# A minibinder interface with an Ammonifex helix-turn-helix protein

The target was a helix-turn-helix domain-containing protein from Ammonifex.

Target sequence: MALPEMLTVREVAKLLRIPVRSAFEHCRAGRIPCVRIGRTVRVPKRKLLEKLGLREEDLRPGEPARWSE

Starting binder: SPEEEESIFWFNQYVDASMELLVDELKQGKSVDEVLDKIPDIVDEGIDLMGKSKRIKRNKKKIIRNYKKKLKKRAKEVKKEQEQ

Predicted starting complex, target first:
């Protein structure tokens, strides 16, 4: 399933497998790129991937186990 | 100050997101009292992680009380949704 172009901070935490508190700390510090849209914060997918040096497929749930199914 | 306003903004973002995690726990069957008991620690984490604010610190008890009230209201909504 394709990821949305604009991610919530909770979604980023899930994708990176870090605690939600850590994701918010990184966003506030500027280590995760984020933008304010009204009263909310979103993480642009493309900027996240660029900052981390990743492709979208690198964020899919990992697996050797999924391969065996 | 602009720095305190920024801390308050991020505090609210962090605590609001954490409240939605508590709603998920309610949907998974945790009692209202169990999730309410986590709110003081979540507020403390928000203060520590998102930048200190004298206004938030002075009003900590009121803030916790307001979030507890909000979560109680959400718990009633979750119960109604699950009875459909």
């Amino acid at each position: 399933m394709a990821l949305p172009e604009m991610l919530t901070v909770r979604e980023v935490a899930k994708l990176l497998r870090i605690p939600v508190r850590s994701a918010f700390e990184h966003c506030r510090a500027g280590r995760i790129p984020c933008v304010r849209i009204g009263r909310t914060v979103r993480v642009p997918k493309r900027k996240l991937l660029e900052k981390l040096g990743l492709r979208e497929e690198d964020l899919r749930p990992g697996e050797p186990a999924r391969w065996s199914e | 100050s602009p720095e305190e306003e920024e801390s308050i903004f991020w505090f609210n973002q962090y605590v609001d997101a954490s409240m939605e995690l508590l709603v998920d726990e309610l949907k998974q069957g945790k009692s209202v009292d169990e999730v309410l008991d986590k709110i003081p620690d979540i507020v403390d984490e928000g203060i520590d992680l998102m930048g200190k604010s004298k206004r938030i610190k002075r009003n900590k008890k009121k803030i916790i009380r307001n979030y507890k009230k909000k979560l109680k209201k959400r718990a009633k909504e979750v119960k109604k949704e699950q009875e459909q």

All structures and effects on binding described here were computed predictions, not measurements.

## The binder's first helix

The first trial made the replacements Tyr14Glu and Asp24Val in the starting binder, which served as the template. The predicted effect on affinity was strongly detrimental. Tyr14 had rested against target Arg21 and Phe24, and Asp24 had formed a salt bridge with target Arg10. With both the ring and the acid at 24 gone, the binder could not be placed reliably, and either loss may have been responsible.

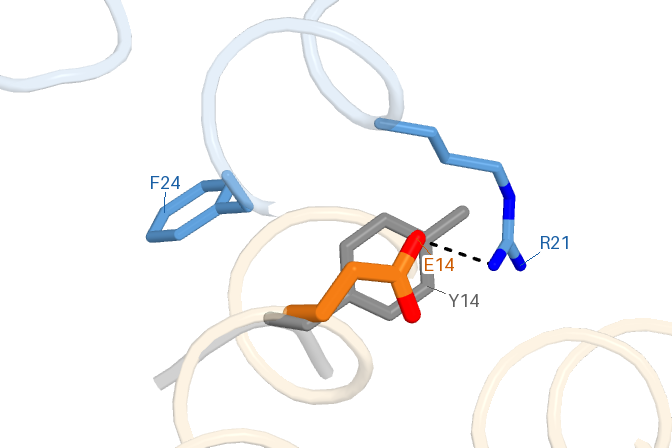
Tyr14Glu beside target Arg21 and Phe24, with the old side chain in gray, the new one in orange and target residues in blue. The close-ups each come from a single predicted structure, whose polar contacts are dashed; only those that persist from model to model count as bonds in the text.

The Ser7Asp and Gln13Tyr variant had a far lower predicted affinity than the template. Ser7 had hydrogen-bonded to target Arg28, while Gln13 had touched target Phe24 and Val41 and bonded to the backbone of target Arg39. No dependable complex emerged. Tyrosine may have been too bulky for position 13, although its effect was not isolated.

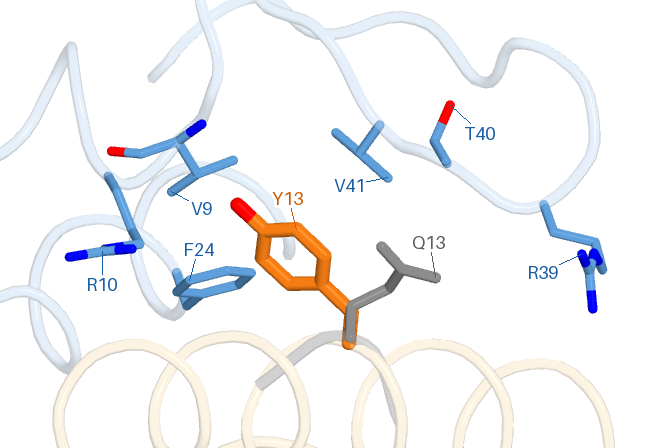
Gln13Tyr, overlaid on the template's pose, near target Phe24, Arg39 and Val41.

When the binder took on Glu6Pro and Phe9Ala, its modelled engagement with the target was severely impaired. The pair removed the acid that had bridged to target Arg36 and the ring that had covered target Arg36 and Val41, leaving the binding mode uncertain. Proline, which lacks a backbone amide hydrogen, may also have disturbed the helix.

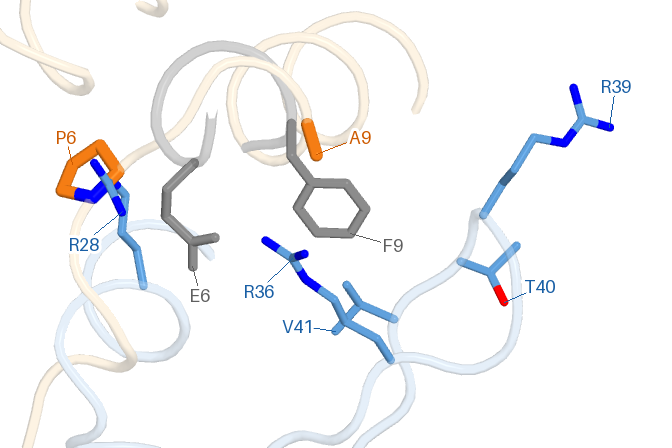
Glu6Pro and Phe9Ala, overlaid on the template's pose, near target Arg36 and Val41.

The predicted effect of Phe9Ile with Gln13Asn was that binding became neither appreciably stronger nor weaker. Ile9 leaned on target Arg39 in place of Arg36 and Val41. The shorter amide of Asn13 kept the contacts of glutamine and added a hydrogen bond to the backbone of target Val41. Gains and losses may have balanced, and the template was retained.

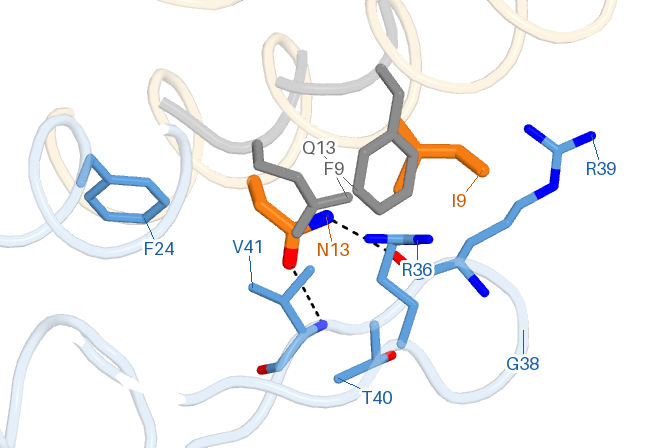
Phe9Ile and Gln13Asn with target Phe24, Arg36, Arg39 and Val41.

## Around target Arg10, Val20 and Arg36

Glu20Lys with Leu21Phe had a strongly detrimental effect on computed affinity. Glu20 had grazed target Arg10, and Leu21 had lain against target Arg10 and Val20, but the variant found no convincing placement. A positive charge near arginine and a rigid ring at position 21 were both plausible liabilities.

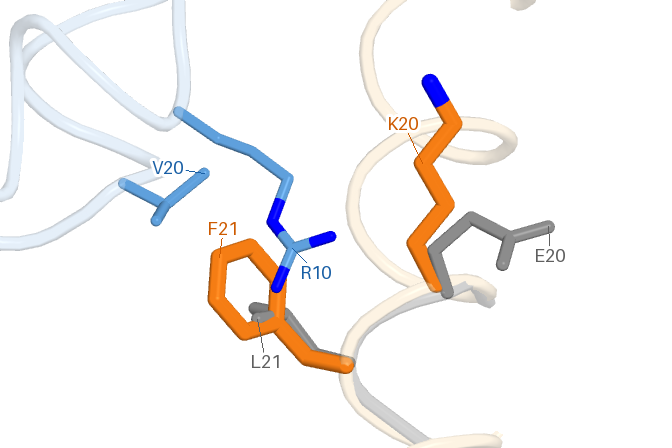
Glu20Lys and Leu21Phe, overlaid on the template's pose, beside target Arg10 and Val20.

Compared with the template, the Phe9Ser and Asp24Glu variant had a lower predicted affinity. Ser9 only skimmed target Arg36 and Arg39, offering little of the ring's nonpolar surface. Glu24 kept the negative charge but lost the salt bridge to target Arg10, which suggested that this pairing depended on side-chain length as well.

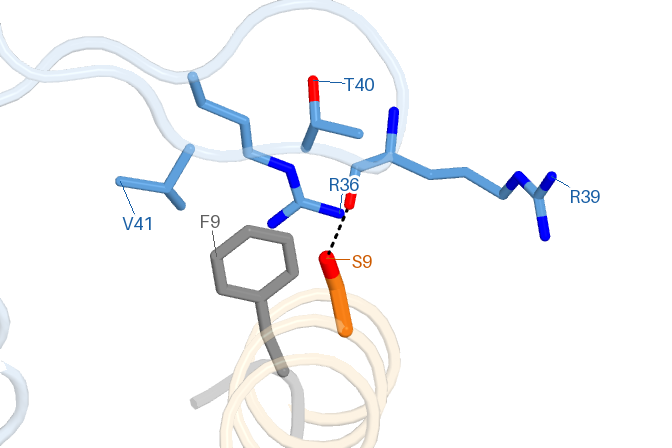
Phe9Ser near target Arg36, Arg39 and Val41.

With Ser18Glu and Leu21Val, the binder's expected engagement was enhanced. Ser18 had lacked a steady partner, whereas Glu18 reached target Val20. The smaller Val21 let go of that residue and stayed against target Arg10. Glutamate may have suited the site by offering methylene groups to valine and a negative charge to an arginine-rich surface. Both replacements entered the template.

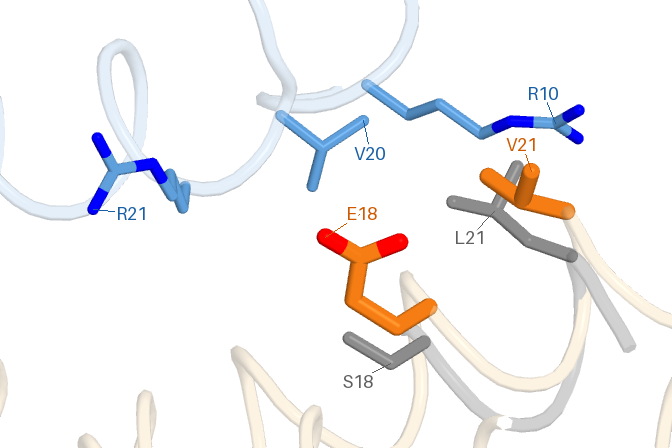
Ser18Glu and Leu21Val with target Arg10, Val20 and Arg21.

The predicted effect of Glu6Asn with Gln13Ala was stronger binding. The contacts did not explain it: Asn6 gave up the salt bridge to target Arg36, and Ala13 lost the hydrogen bond to the backbone of target Arg39, keeping only glancing contacts. Neither polar interaction appeared to be essential, and both replacements were carried forward.

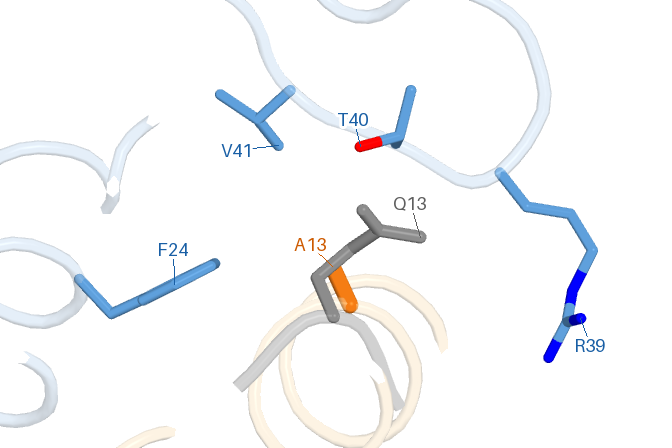
Gln13Ala facing target Phe24, Arg39 and Val41.

Ser7Ala with Val21Leu was detrimental to predicted affinity. Ser7 no longer had a steady target contact in this template, and alanine made none. The restored Leu21 reached target Val20 as well as Arg10, so wider contact did not ensure a better design. The result was consistent with a preference for valine at 21, though a cost at position 7 could not be excluded.

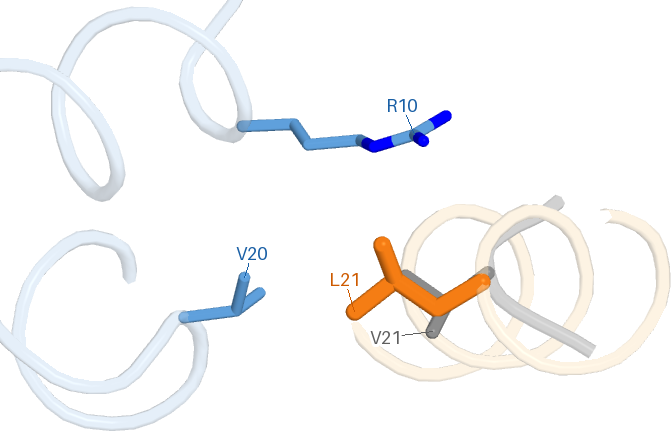
Val21Leu beside target Arg10 and Val20.

The Phe9Ile and Lys62Arg variant had a higher computed affinity than the template, and replaced it. Ile9 kept contact with target Arg36 and Arg39 while releasing target Val41. Position 62, in the third helix, had no lasting target contact before or after. Elsewhere, Ala13 settled against target Phe24, and Glu20 took over from Val21 against target Arg10. The helix may have seated better, but isoleucine could not be given sole credit, having brought no gain earlier alongside Gln13Asn.

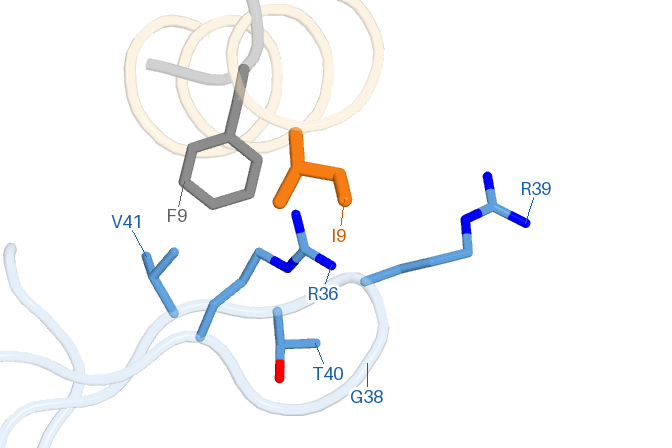
Phe9Ile among target Arg36, Arg39 and Val41.

## The face toward target Val20 and Phe24

Once the binder carried Glu18Arg and Glu20Asp, its predicted engagement was greatly impaired. The new residues still touched target Val20 and Arg10, respectively, but the binder shifted, parting Tyr14 from target Val20 and Ala17 from target Arg10. Reversing a charge near the target's arginines, or shortening the acid at 20, could have displaced the helix.

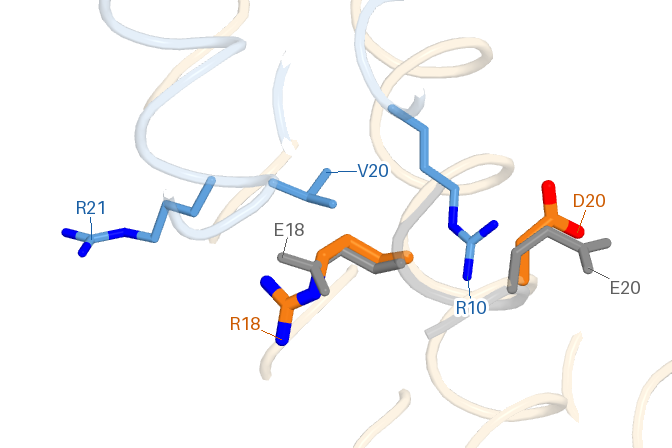
Glu18Arg and Glu20Asp with target Arg10, Val20 and Arg21.

The expected effect of Ala17Glu with Glu20Asp was much weaker binding. Ala17 had fitted against target Arg10 and Phe24. Glu17 made hydrogen bonds to the backbone of target Val9 and Arg10, and Glu18 gained a salt bridge to that arginine. However, Asp20 disengaged, and Ile9, Ala13 and Tyr14 lost contact with target Arg39, Phe24 and Val20, respectively. The new polar bonds apparently failed to repay the disturbed packing.

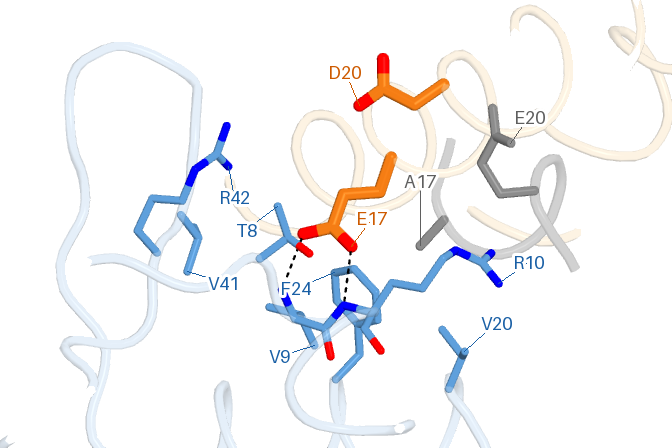
Ala17Glu and Glu20Asp near target Val9, Arg10 and Phe24.

Tyr14Glu with Val21Trp was strongly detrimental to modelled affinity. Tyr14 had spanned target Val20, Arg21 and Phe24, with Val21 also meeting target Val20, and the variant gave no trustworthy complex. Both trials containing Tyr14Glu thus ended alike, suggesting that a complementary charge could not stand in for the ring, although the bulk of tryptophan may have contributed here.

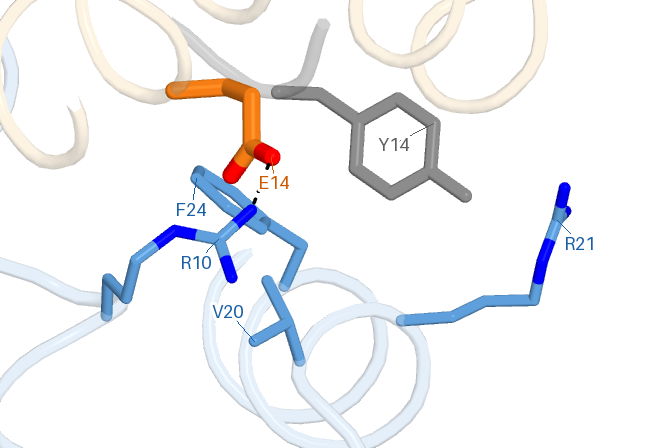
Tyr14Glu facing target Val20, Arg21 and Phe24.

The predicted affinity of the Glu18Arg and Asp24Glu variant fell far below that of the template. Glu18 had touched target Val20 and Asp24 had paired with target Arg10, but the new side chains could not be located with confidence. Each replacement had already appeared in an unfavorable pair, which cast suspicion on both without separating them.

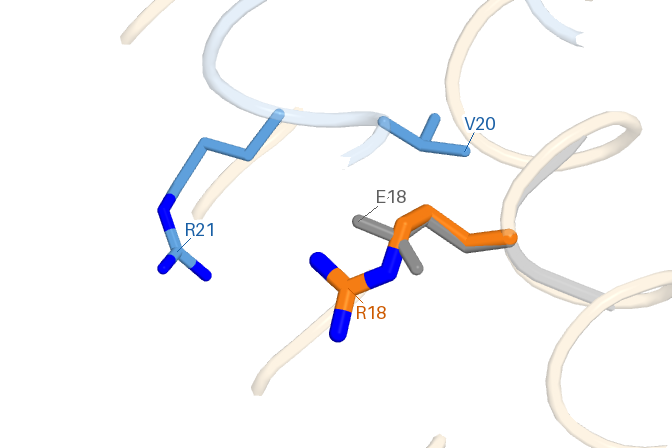
Glu18Arg, overlaid on the template's pose, near target Val20 and Arg21.

When the binder took on Ile9Leu and Val21Pro, its computed engagement was severely impaired. Leu9 added contact with target Val41, and Glu18 bridged to target Arg10. Yet positions 14, 18 and 21 all left target Val20, and Asn6 lost the hydrogen bond that it made to target Arg36 in this template. Proline within the helix may have distorted the binding face.

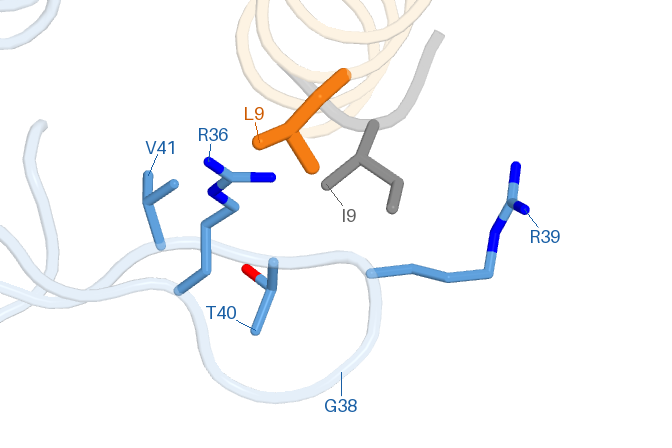
Ile9Leu with target Arg36, Arg39 and Val41.

## The first and second helices together

The predicted effect of Glu20Val with Leu49Glu was much weaker binding. Glu20 had lain along target Arg10, and Leu49, in the second helix, along target Arg21. The variant's position was left unresolved. Arginine offers both a charged tip and a hydrocarbon stem, so losing either the acid at 20 or the nonpolar surface at 49 could have mattered.

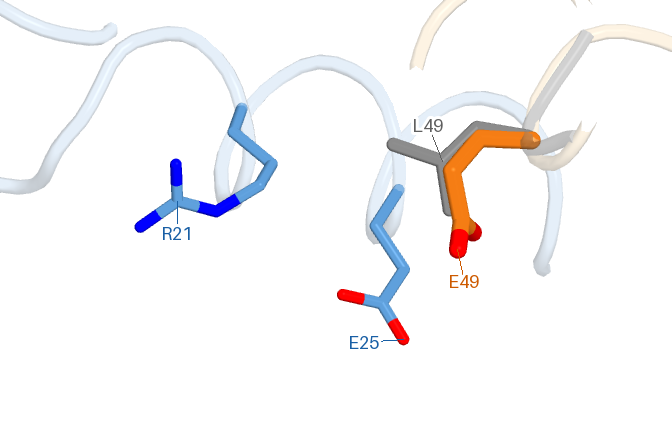
Leu49Glu, overlaid on the template's pose, beside target Arg21 and Glu25.

Ile9Leu with Glu18Trp was highly detrimental to expected affinity. Leu9 extended its contacts to target Thr40 and Val41, and Trp18 remained against target Val20. Meanwhile Tyr14, Ala17 and Glu45 lost their packing with target Val20, Arg10 and Arg21, respectively. The large, uncharged indole may have crowded its neighbors, or the shape of leucine may have reseated the helix.

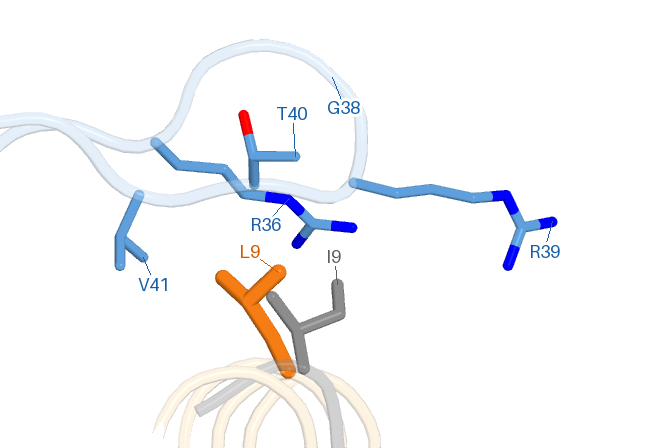
Ile9Leu beside target Arg36, Arg39, Thr40 and Val41.

The Trp10Asp and Leu49Gln variant had a lower predicted affinity than the template. Trp10 had covered a broad patch formed by target Phe24, Cys27, Arg28, Cys34 and Val41, which Asp10 exchanged for a salt bridge to target Arg36. Gln49 left target Arg21 and made a backbone hydrogen bond with target Arg28. Polar links again seemed a poor substitute for buried nonpolar surface.

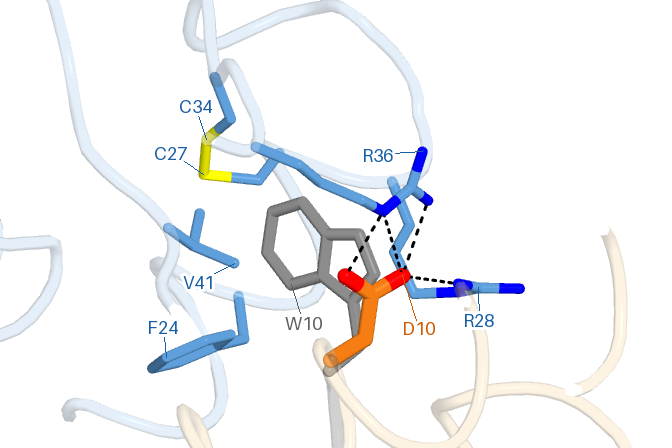
Trp10Asp with target Phe24, Cys27, Arg28, Cys34, Arg36 and Val41.

With Ala13Leu and Glu45Lys, the binder's modelled engagement was impaired. Leu13 kept contact with target Phe24 and also reached target Thr40 and Val41. In the second helix, Lys45 turned a salt bridge with target Arg21 into a close approach of like charges. Repulsion was a plausible cause, although the larger residue at 13 was not tested alone.

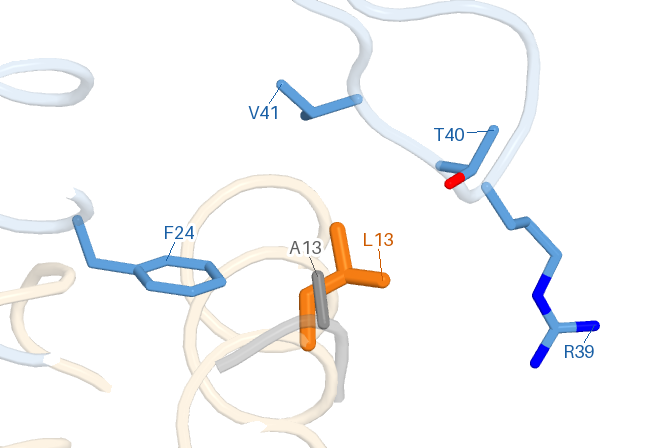
Ala13Leu facing target Phe24, Thr40 and Val41.

## The interface as a whole

The best design was the template established in the tenth trial, carrying Glu6Asn, Phe9Ile, Gln13Ala, Ser18Glu, Leu21Val and Lys62Arg. It was predicted to bind far better than the starting binder, through a confidently modelled interface.

Final binder: SPEEENSIIWFNAYVDAEMEVLVDELKQGKSVDEVLDKIPDIVDEGIDLMGKSKRIKRNKKRIIRNYKKKLKKRAKEVKKEQEQ

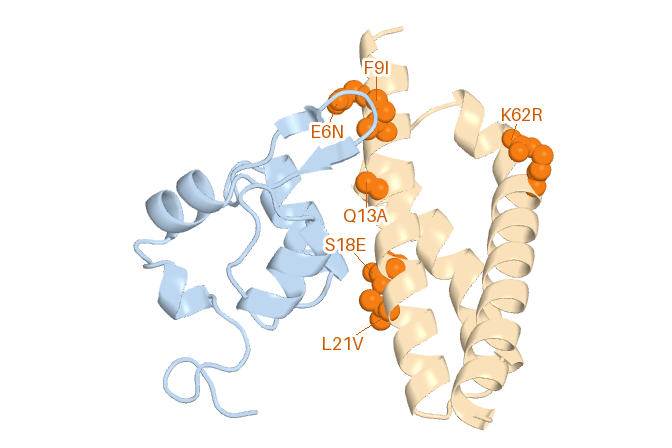
The final complex, with the target in pale blue, the binder in pale orange and side chains that differ from the start as orange spheres.

The predictions favored a helix with an aromatic center: Trp10 over the patch around target Phe24 and Cys27, and Tyr14 across target Val20, Arg21 and Phe24. Around these they favored compact side chains, with alanine at 13 and 17, valine at 21, and Asn6 and Ile9 by target Arg36. Acids complemented the basic surface, with Glu18 beside target Val20, Glu20 and Asp24 at target Arg10, and Glu45 joining the nonpolar Leu49 at target Arg21.

Because the replacements came in pairs, each individual preference remained an inference. Taken together, the predictions argued against positive charges at binder positions 18, 20 and 45, proline in the first helix, bulky residues at 13, 18 and 21, and altered acid lengths at 20 and 24. They also disfavored acids in place of the nonpolar packing at 10, 14, 17 and 49, even against a target so rich in arginine.